Interviewer: A tryptophan sits in a loop at this site on the target, a DUF1905 domain-containing protein from an Acidimicrobiia bacterium. The binder is a nanobody, numbered sequentially along its chain.

Target: MTDRDGGAGYSFSGRLFQTETEAAWVFVGLPAEAADEIAEATTPGRGFGSIRVTARIGSTEWQTSLFPSREFGTYLLPIKRAVRERERIDTGESADVWICLIEQ

Starting nanobody: QVQLQESGGGLVQAGGSLRLSCAASGSNVRYNIVTWYRQAPGKQREWVATMIDEDNIDYASSVEGRFTLSRDNAKNTVYLQMNSLKPEDTAVYYCNLMANMKDYWGQGTQVTVSS

Backbone model:
């Protein structure tokens, strides 16, 4: 069970896109404001690396990680196939996303 | 300079097991997405399994239940435990690390499963 009491929650809408990498992963990018808040909330000196979060789209909640991208200038949230199938969303569509930092 | 080195391949009888290793330098497996692919002669490269993090591991249907991804952050290494191997698992296995939305590849390790 994921505990939200100590974490800052962030809600946003984002468009699902596939990367140009061989893996063709599906991501949504955080808006700059949410990315800045997350960067401020994480431990200094950690460097660029993934951040563990609880994510929710519709009725589906799961634990995953945000991945920094210098090219996109933000954190990217992977939306795994199981979530996309359950919520019936696909690449090119927008989703309302809630995320919350969890103990790193 | 991100570098990946696969190891652990070899010749094994059907029904046997192998553990592949993907050791990274210049980037951390803990904070990046690691994927295994394989390519048999004359076939297109096939996705095998991906570790997004310890809570998000996904497998191709052809290997699910037989293959297990894990990682050792202290050794900066991801493992692919392959059990109940079949001749159709014969391929060169490649490790991919995606950091900052760029792919990095190892040289591959050969797995040969004899009947």
């Amino acid at each position: 069970m994921t505990d939200r009491d100590g974490g800052a929650g962030y809600s946003f809408s984002g468009r699902l896109f596939q990367t140009e990498t061989e893996a063709a992963w599906v991501f949504v990018g955080l808006p700059a404001e949410a990315a800045d808040e997350i960067a401020e909330a994480t431990t200094p000196g950690r460097g660029f690396g993934s951040i563990r979060v609880t994510a929710r789209i519709g009725s589906t909640e799961w634990q995953t990680s945000l991945f920094p991208s210098r090219e996109f200038g933000t954190y990217l949230l992977p939306i795994k196939r199981a979530v996309r199938e359950r919520e019936r969303i696909d690449t090119g569509e927008s989703a309302d996303v809630w995320i919350c930092l969890i103990e790193q | 300079q991100v570098q990946l080195q696969e190891s652990g391949g070899g010749l094994v009888q059907a029904g046997g097991s192998l553990r592949l290793s993907c050791a990274a330098s210049g980037s951390n497996v803990r904070y990046n997405i690691v994927t295994w692919y394989r390519q048999a002669p004359g076939k297109q490269r096939e996705w095998v399994a991906t570790m997004i993090d310890e809570d998000n591991i996904d497998y191709a249907s052809s290997v699910e239940g037989r293959f297990t991804l894990s990682r050792d952050n202290a050794k900066n290494t991801v493992y692919l435990q392959m059990n109940s191997l079949k001749p159709e698992d014969t391929a060169v296995y490649y490790c991919n690390l995606m950091a900052n939305m760029k792919d990095y590849w190892g040289q591959g390790t050969q797995v040969t499963v004899s009947s």

Designer: That is the target's Trp25, which lies against the binder's Ile33, Thr50, Ile52 and Met98. All structures and binding outcomes here are computed, not measured.

Interviewer: Should I prioritize M101I with D103E, both in CDR3?

Designer: No particular reason; predicted binding is about unchanged, so the starting design stays. Ile101 keeps target Phe27 and Leu76 and adds Thr19 and Phe72, while Glu103 loses a hydrogen bond to target Glu22's backbone.

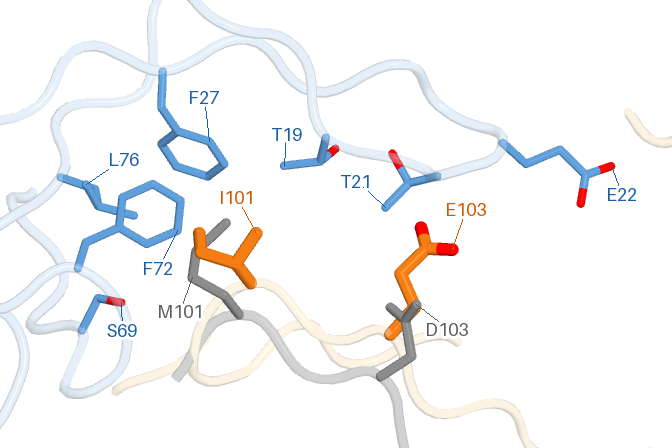
M101I and D103E near target Thr19, Glu22, Phe27 and Phe72, with old side chains gray, new ones orange and target residues blue. Dashes in these pictures mark polar contacts in a single prediction; a bond that most other predictions lack is treated as absent in the text.

Interviewer: What happens to binding with I33T in CDR1 and D58W in CDR2?

Designer: Predicted binding deteriorates sharply, with no reliable placement of the nanobody. Ile33 covered target Trp25 and Phe67, and Asp58 paired with target Arg81. Losing either hydrophobic cover or that charge could be responsible.

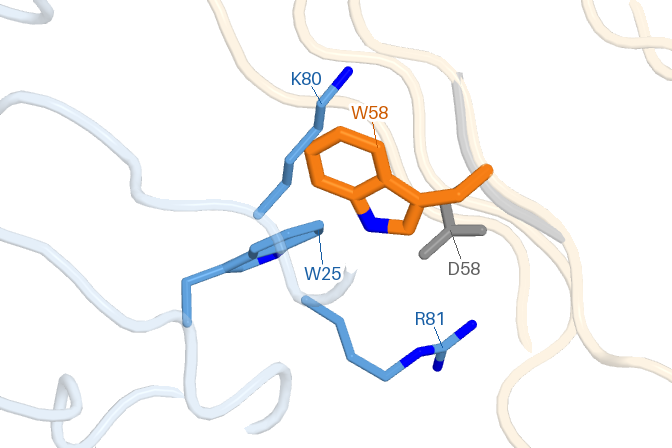
D58W, overlaid on the earlier pose, near target Trp25, Lys80 and Arg81.

Interviewer: Does binding survive N56L, N100D and M101Q intact?

Designer: No, it is predicted to weaken greatly, and the pose becomes uncertain. Leucine cannot make Asn56's hydrogen bonds from CDR2 to target Gln63 and Lys80, and glutamine brings polarity where Met101 met target Phe27 and Leu76. Asn100 had little contact to lose.

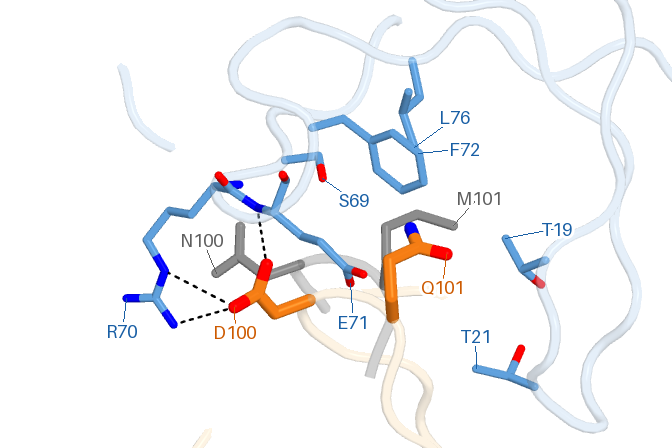
M101Q and N100D near target Ser69, Arg70, Phe72 and Leu76.

Interviewer: Does the D53S, N56D, N100D variant lose or gain affinity?

Designer: It gains predicted affinity and becomes the best design so far. Asp56 forms a salt bridge with target Lys80 and a hydrogen bond with Thr64. In CDR3, Asp100 hydrogen-bonds to target Ser69 and Arg70's backbone, despite the like charge of Glu71 nearby. These gains plausibly outweigh the hydrogen bonds to target Ser65 that Ser53 gives up.

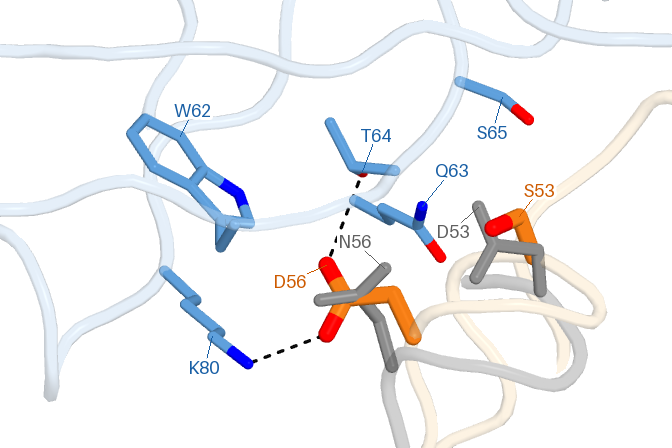
N56D and D53S near target Thr64, Ser65 and Lys80.

Interviewer: Should I prioritize R30N in CDR1 with K102T in CDR3?

Designer: No, predicted binding falls. Before and after, these positions only graze target Ser50 and Thr21 respectively, so the contacts don't explain the loss.

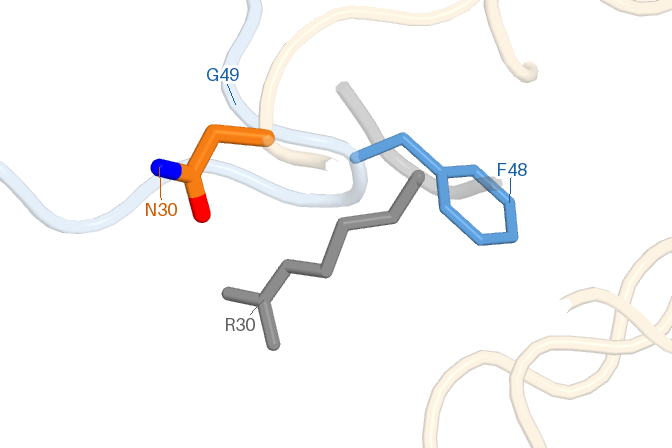
R30N near target Phe48 and Gly49, with the old binder overlaid on the new pose.

Interviewer: What does a trial of I33T, T50S and D56I do to binding?

Designer: It is expected to deteriorate badly, and no dependable pose emerges. The first two mutations trim side chains lying against target Trp25, and the third removes the charge paired with target Lys80. Any of them could contribute.

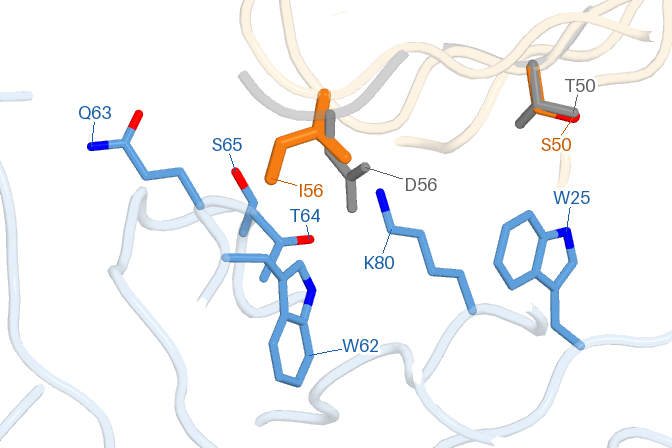
D56I and T50S, overlaid on the earlier pose, near target Trp25, Thr64 and Lys80.

Interviewer: Does binding hold up under I33F, D55W and M98L?

Designer: No, it weakens in the prediction. Phe33 adds target Pro78. Trp55 trades a salt bridge with target Arg52 for packing and hydrogen bonds to Thr64 and Ser65. Leu98 swaps target Trp25 for Phe27. Extra contact need not mean a better fit.

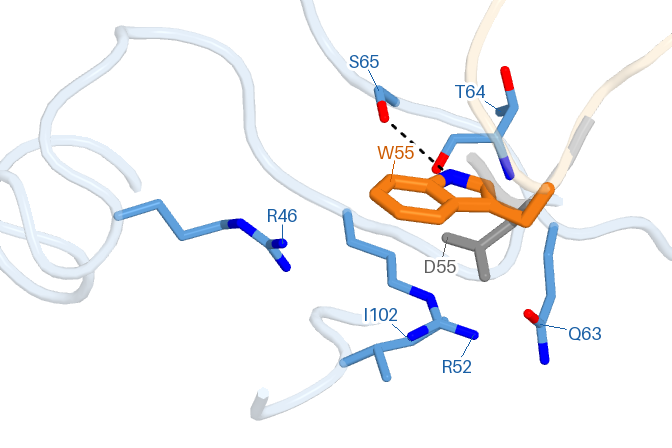
D55W near target Arg52, Gln63, Thr64 and Ser65.

Interviewer: Is affinity lost or gained with M98L and D103E?

Designer: The model predicts a gain, and both mutations carry forward. Leu98 now rests against target Trp25 and Phe27, aromatic rings that suit a branched hydrophobic side chain. Glu103 keeps the backbone hydrogen bonds to target Glu22 and Ala23 and lies closer against Glu22, despite their like charges. Neither mutation is tested alone.

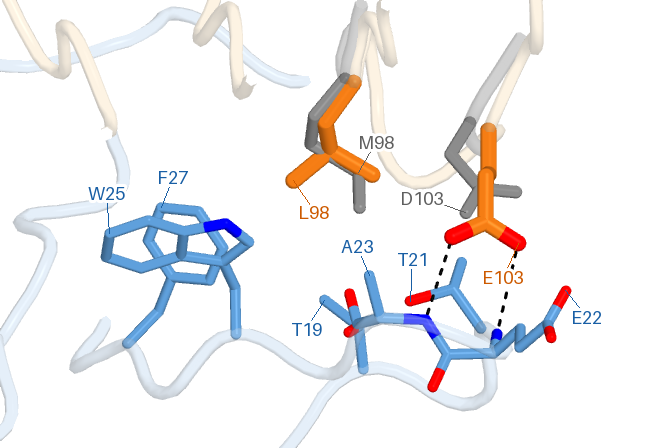
D103E and M98L near target Glu22, Ala23, Trp25 and Phe27.

Interviewer: Should N32F, S53I and D100S be a priority?

Designer: No, predicted binding falls steeply. Ser100 loses Asp100's hydrogen bonds to target Ser69 and Arg70, a plausible cause. Phe32 finds no lasting partner and Ile53 only skims target Arg52 and Ser65, so the added hydrophobic surface seems wasted.

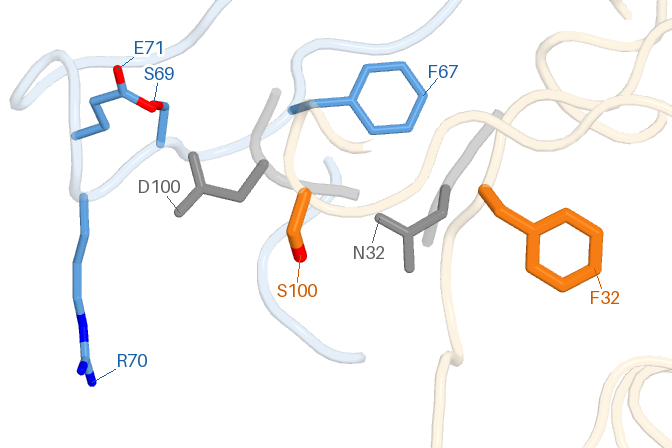
D100S and N32F near target Phe67, Ser69 and Arg70.

Interviewer: What happens when the binder carries D58Y and M101W?

Designer: Modelled binding deteriorates severely, leaving the pose unresolved. Tyrosine cannot keep Asp58's salt bridge, by now with target Lys80. Tryptophan may also be too bulky where flexible Met101 fitted among target Phe17, Phe27, Phe72 and Leu76.

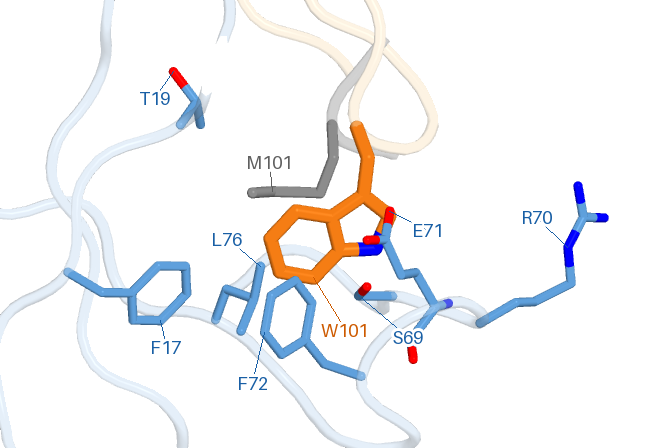
M101W, overlaid on the earlier pose, near target Phe17, Phe72 and Leu76.

Interviewer: Does binding survive I52W, D56Q and L98W?

Designer: Not intact; it is predicted to weaken. Trp52 keeps target Trp25, Phe67 and Pro78, Trp98 extends to target Thr19 and Thr21, and Gln56 hydrogen-bonds to target Thr64 and Ser65. But positions 52 and 56 both let go of target Lys80, which may cost more than they add.

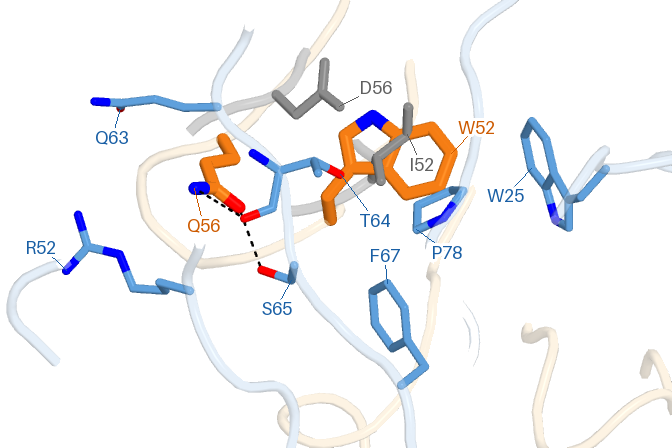
I52W and D56Q near target Trp25, Thr64, Ser65 and Phe67.

Interviewer: Does the Y31M, D55H, D56N variant lose or gain affinity?

Designer: It loses a great deal of predicted affinity. His55 and Asn56 still hydrogen-bond to target Arg52 and Lys80 respectively, but their salt bridges are gone, suggesting that charge matters along this stretch. Position 31 also shifts from target Gly49 to Phe48.

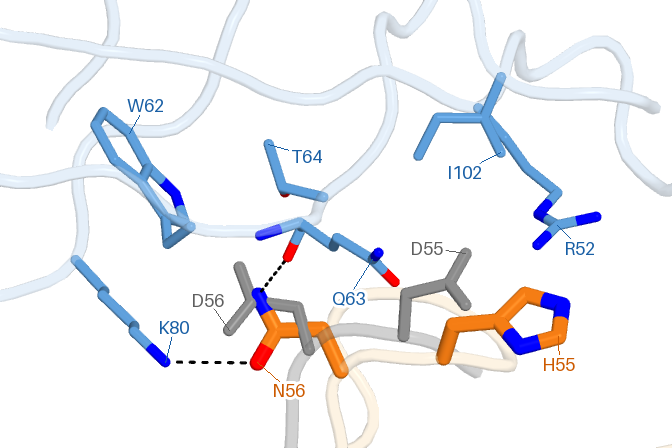
D56N and D55H near target Arg52, Gln63 and Lys80.

Interviewer: Would you prioritize M101L with E103D?

Designer: Not particularly; computed binding is about level, so neither is kept. Leu101 retains the target's phenylalanines and Leu76, and Asp103 keeps the backbone hydrogen bonds to target Glu22 and Ala23. Both look like tolerated, conservative swaps.

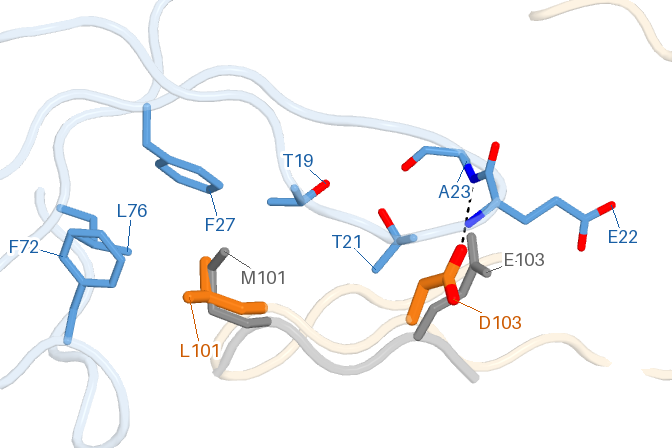
M101L and E103D near target Glu22, Ala23, Phe27 and Phe72.

Interviewer: What becomes of binding with R30T, I52N and D58L?

Designer: It drops steeply in the prediction, with no trustworthy pose. Asparagine puts a polar group where Ile52 met target Trp25, Phe67 and Pro78, and Leu58 cannot pair with target Lys80. Both seem likelier causes than the peripheral position 30.

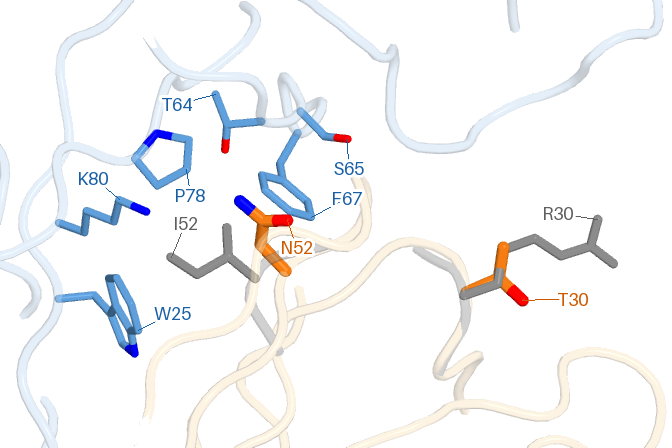
I52N and R30T, overlaid on the earlier pose, near target Trp25, Phe67 and Pro78.

Interviewer: Does binding come through R30E, D55P and M101I intact?

Designer: Yes, and it is predicted to improve, making this the best design so far. Pro55 gives up its predecessor's salt bridge yet rests against target Arg52 and Gln63, and may stiffen CDR2. Ile101 touches target Thr19, Glu71 and Phe72, while Glu30 stays marginal. The binder's Ser53 and Asp100 gain hydrogen bonds to target Ser65 and Glu71's backbone, respectively. The credit can't be divided.

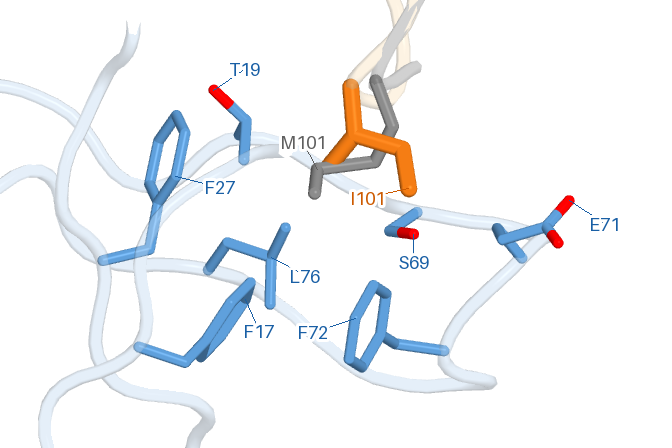
M101I near target Thr19, Glu71 and Phe72.

Interviewer: Do I52W, I101Y and E103F lose or gain affinity?

Designer: They bring a large predicted loss and an uncertain pose. Big rings replace the isoleucines beside target Trp25 and Phe72, possibly crowding them, and phenylalanine lacks the carboxylate Glu103 offered the target's backbone.

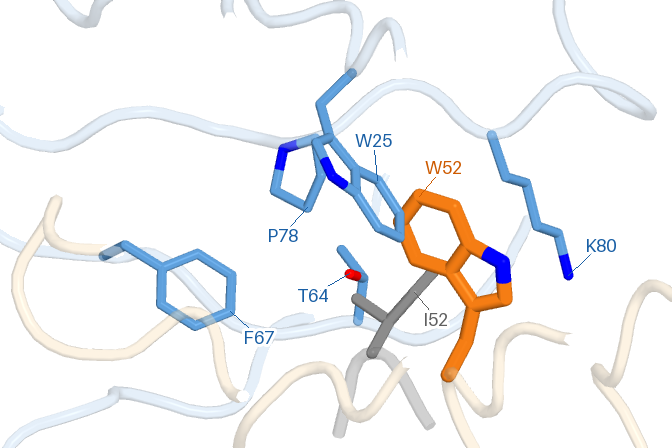
I52W near target Trp25, Phe67, Pro78 and Lys80.

Interviewer: Should I prioritize T35Y in CDR1 with E103K?

Designer: No, expected binding falls a long way. Tyr35 meets target Trp25 more fully than threonine did, but Lys103 loses the backbone hydrogen bonds to target Glu22 and Ala23. Lysine might seem a natural partner for Glu22, yet this spot appears to favor a hydrogen-bond acceptor.

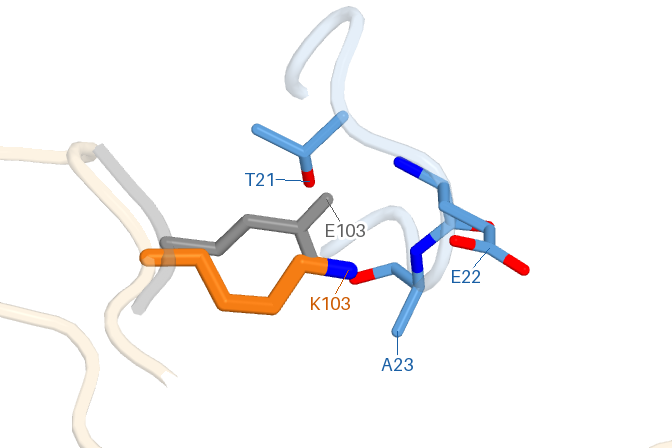
E103K near target Thr21, Glu22 and Ala23.

Interviewer: What happens with I33W, D58E and E103H?

Designer: Predicted binding deteriorates greatly, and the model cannot settle on a pose. Tryptophan may overfill Ile33's place against target Trp25, Phe27 and Phe67. Glu58 lengthens the acid facing target Lys80, and His103 removes the one beside target Ala23.

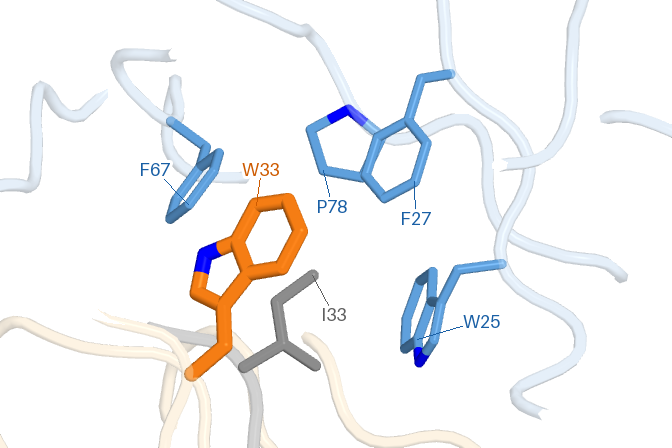
I33W near target Trp25, Phe27, Phe67 and Pro78.

Interviewer: Does binding survive Y31S, D56K and D100N?

Designer: No, the model has it weakening sharply. Ser31 still touches target Gly49, and Asn100 keeps the hydrogen bonds to target Ser69, Arg70 and Glu71. Lys56, however, loses steady contact, plausibly repelled by target Lys80, and the binder's Glu54 loses its salt bridge to target Arg52.

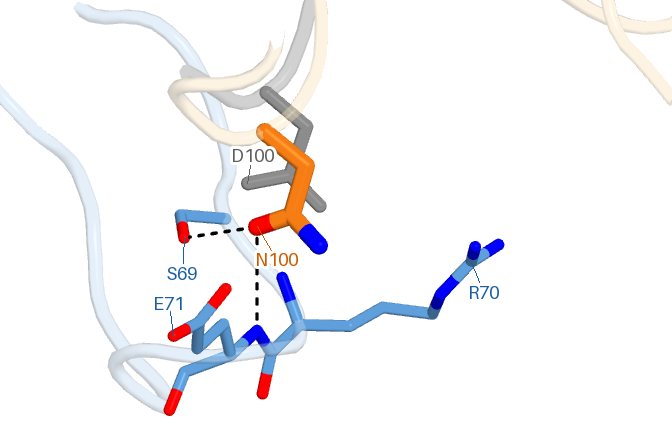
D100N near target Ser69, Arg70 and Glu71.

Interviewer: Which design comes out best overall?

Designer: The one carrying R30E, D53S, D55P, N56D, M98L, N100D, M101I and D103E. Its interface is modelled with confidence, and its predicted binding is far better than the start's.

Final nanobody: QVQLQESGGGLVQAGGSLRLSCAASGSNVEYNIVTWYRQAPGKQREWVATMISEPDIDYASSVEGRFTLSRDNAKNTVYLQMNSLKPEDTAVYYCNLLADIKEYWGQGTQVTVSS

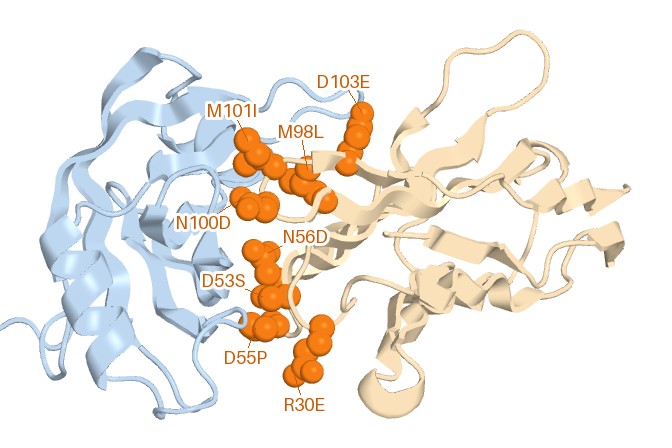
The final complex, with the target pale blue, the binder pale orange and side chains that differ from the start as orange spheres.

Interviewer: So what does this target want from a binder?

Designer: The predictions favor medium-sized aliphatic side chains at binder positions 33, 52 and 98, covering target Trp25, Phe27 and Phe67, and another at 101 beside target Phe72. They favor aspartates at 56 and 58 facing target Lys80, a hydrogen-bond acceptor at 100 for target Ser69 and the backbone after it, and either acid at 103 for the backbone of target Glu22 and Ala23. The best design also keeps salt bridges from binder Arg45 to target Glu22 and from binder Glu54 to target Arg52.

They disfavor bulky rings or polar groups at those aliphatic positions, and removing or reversing the negative charge facing target Lys80. Since the mutations always come in groups, these preferences are inferred from recurring patterns.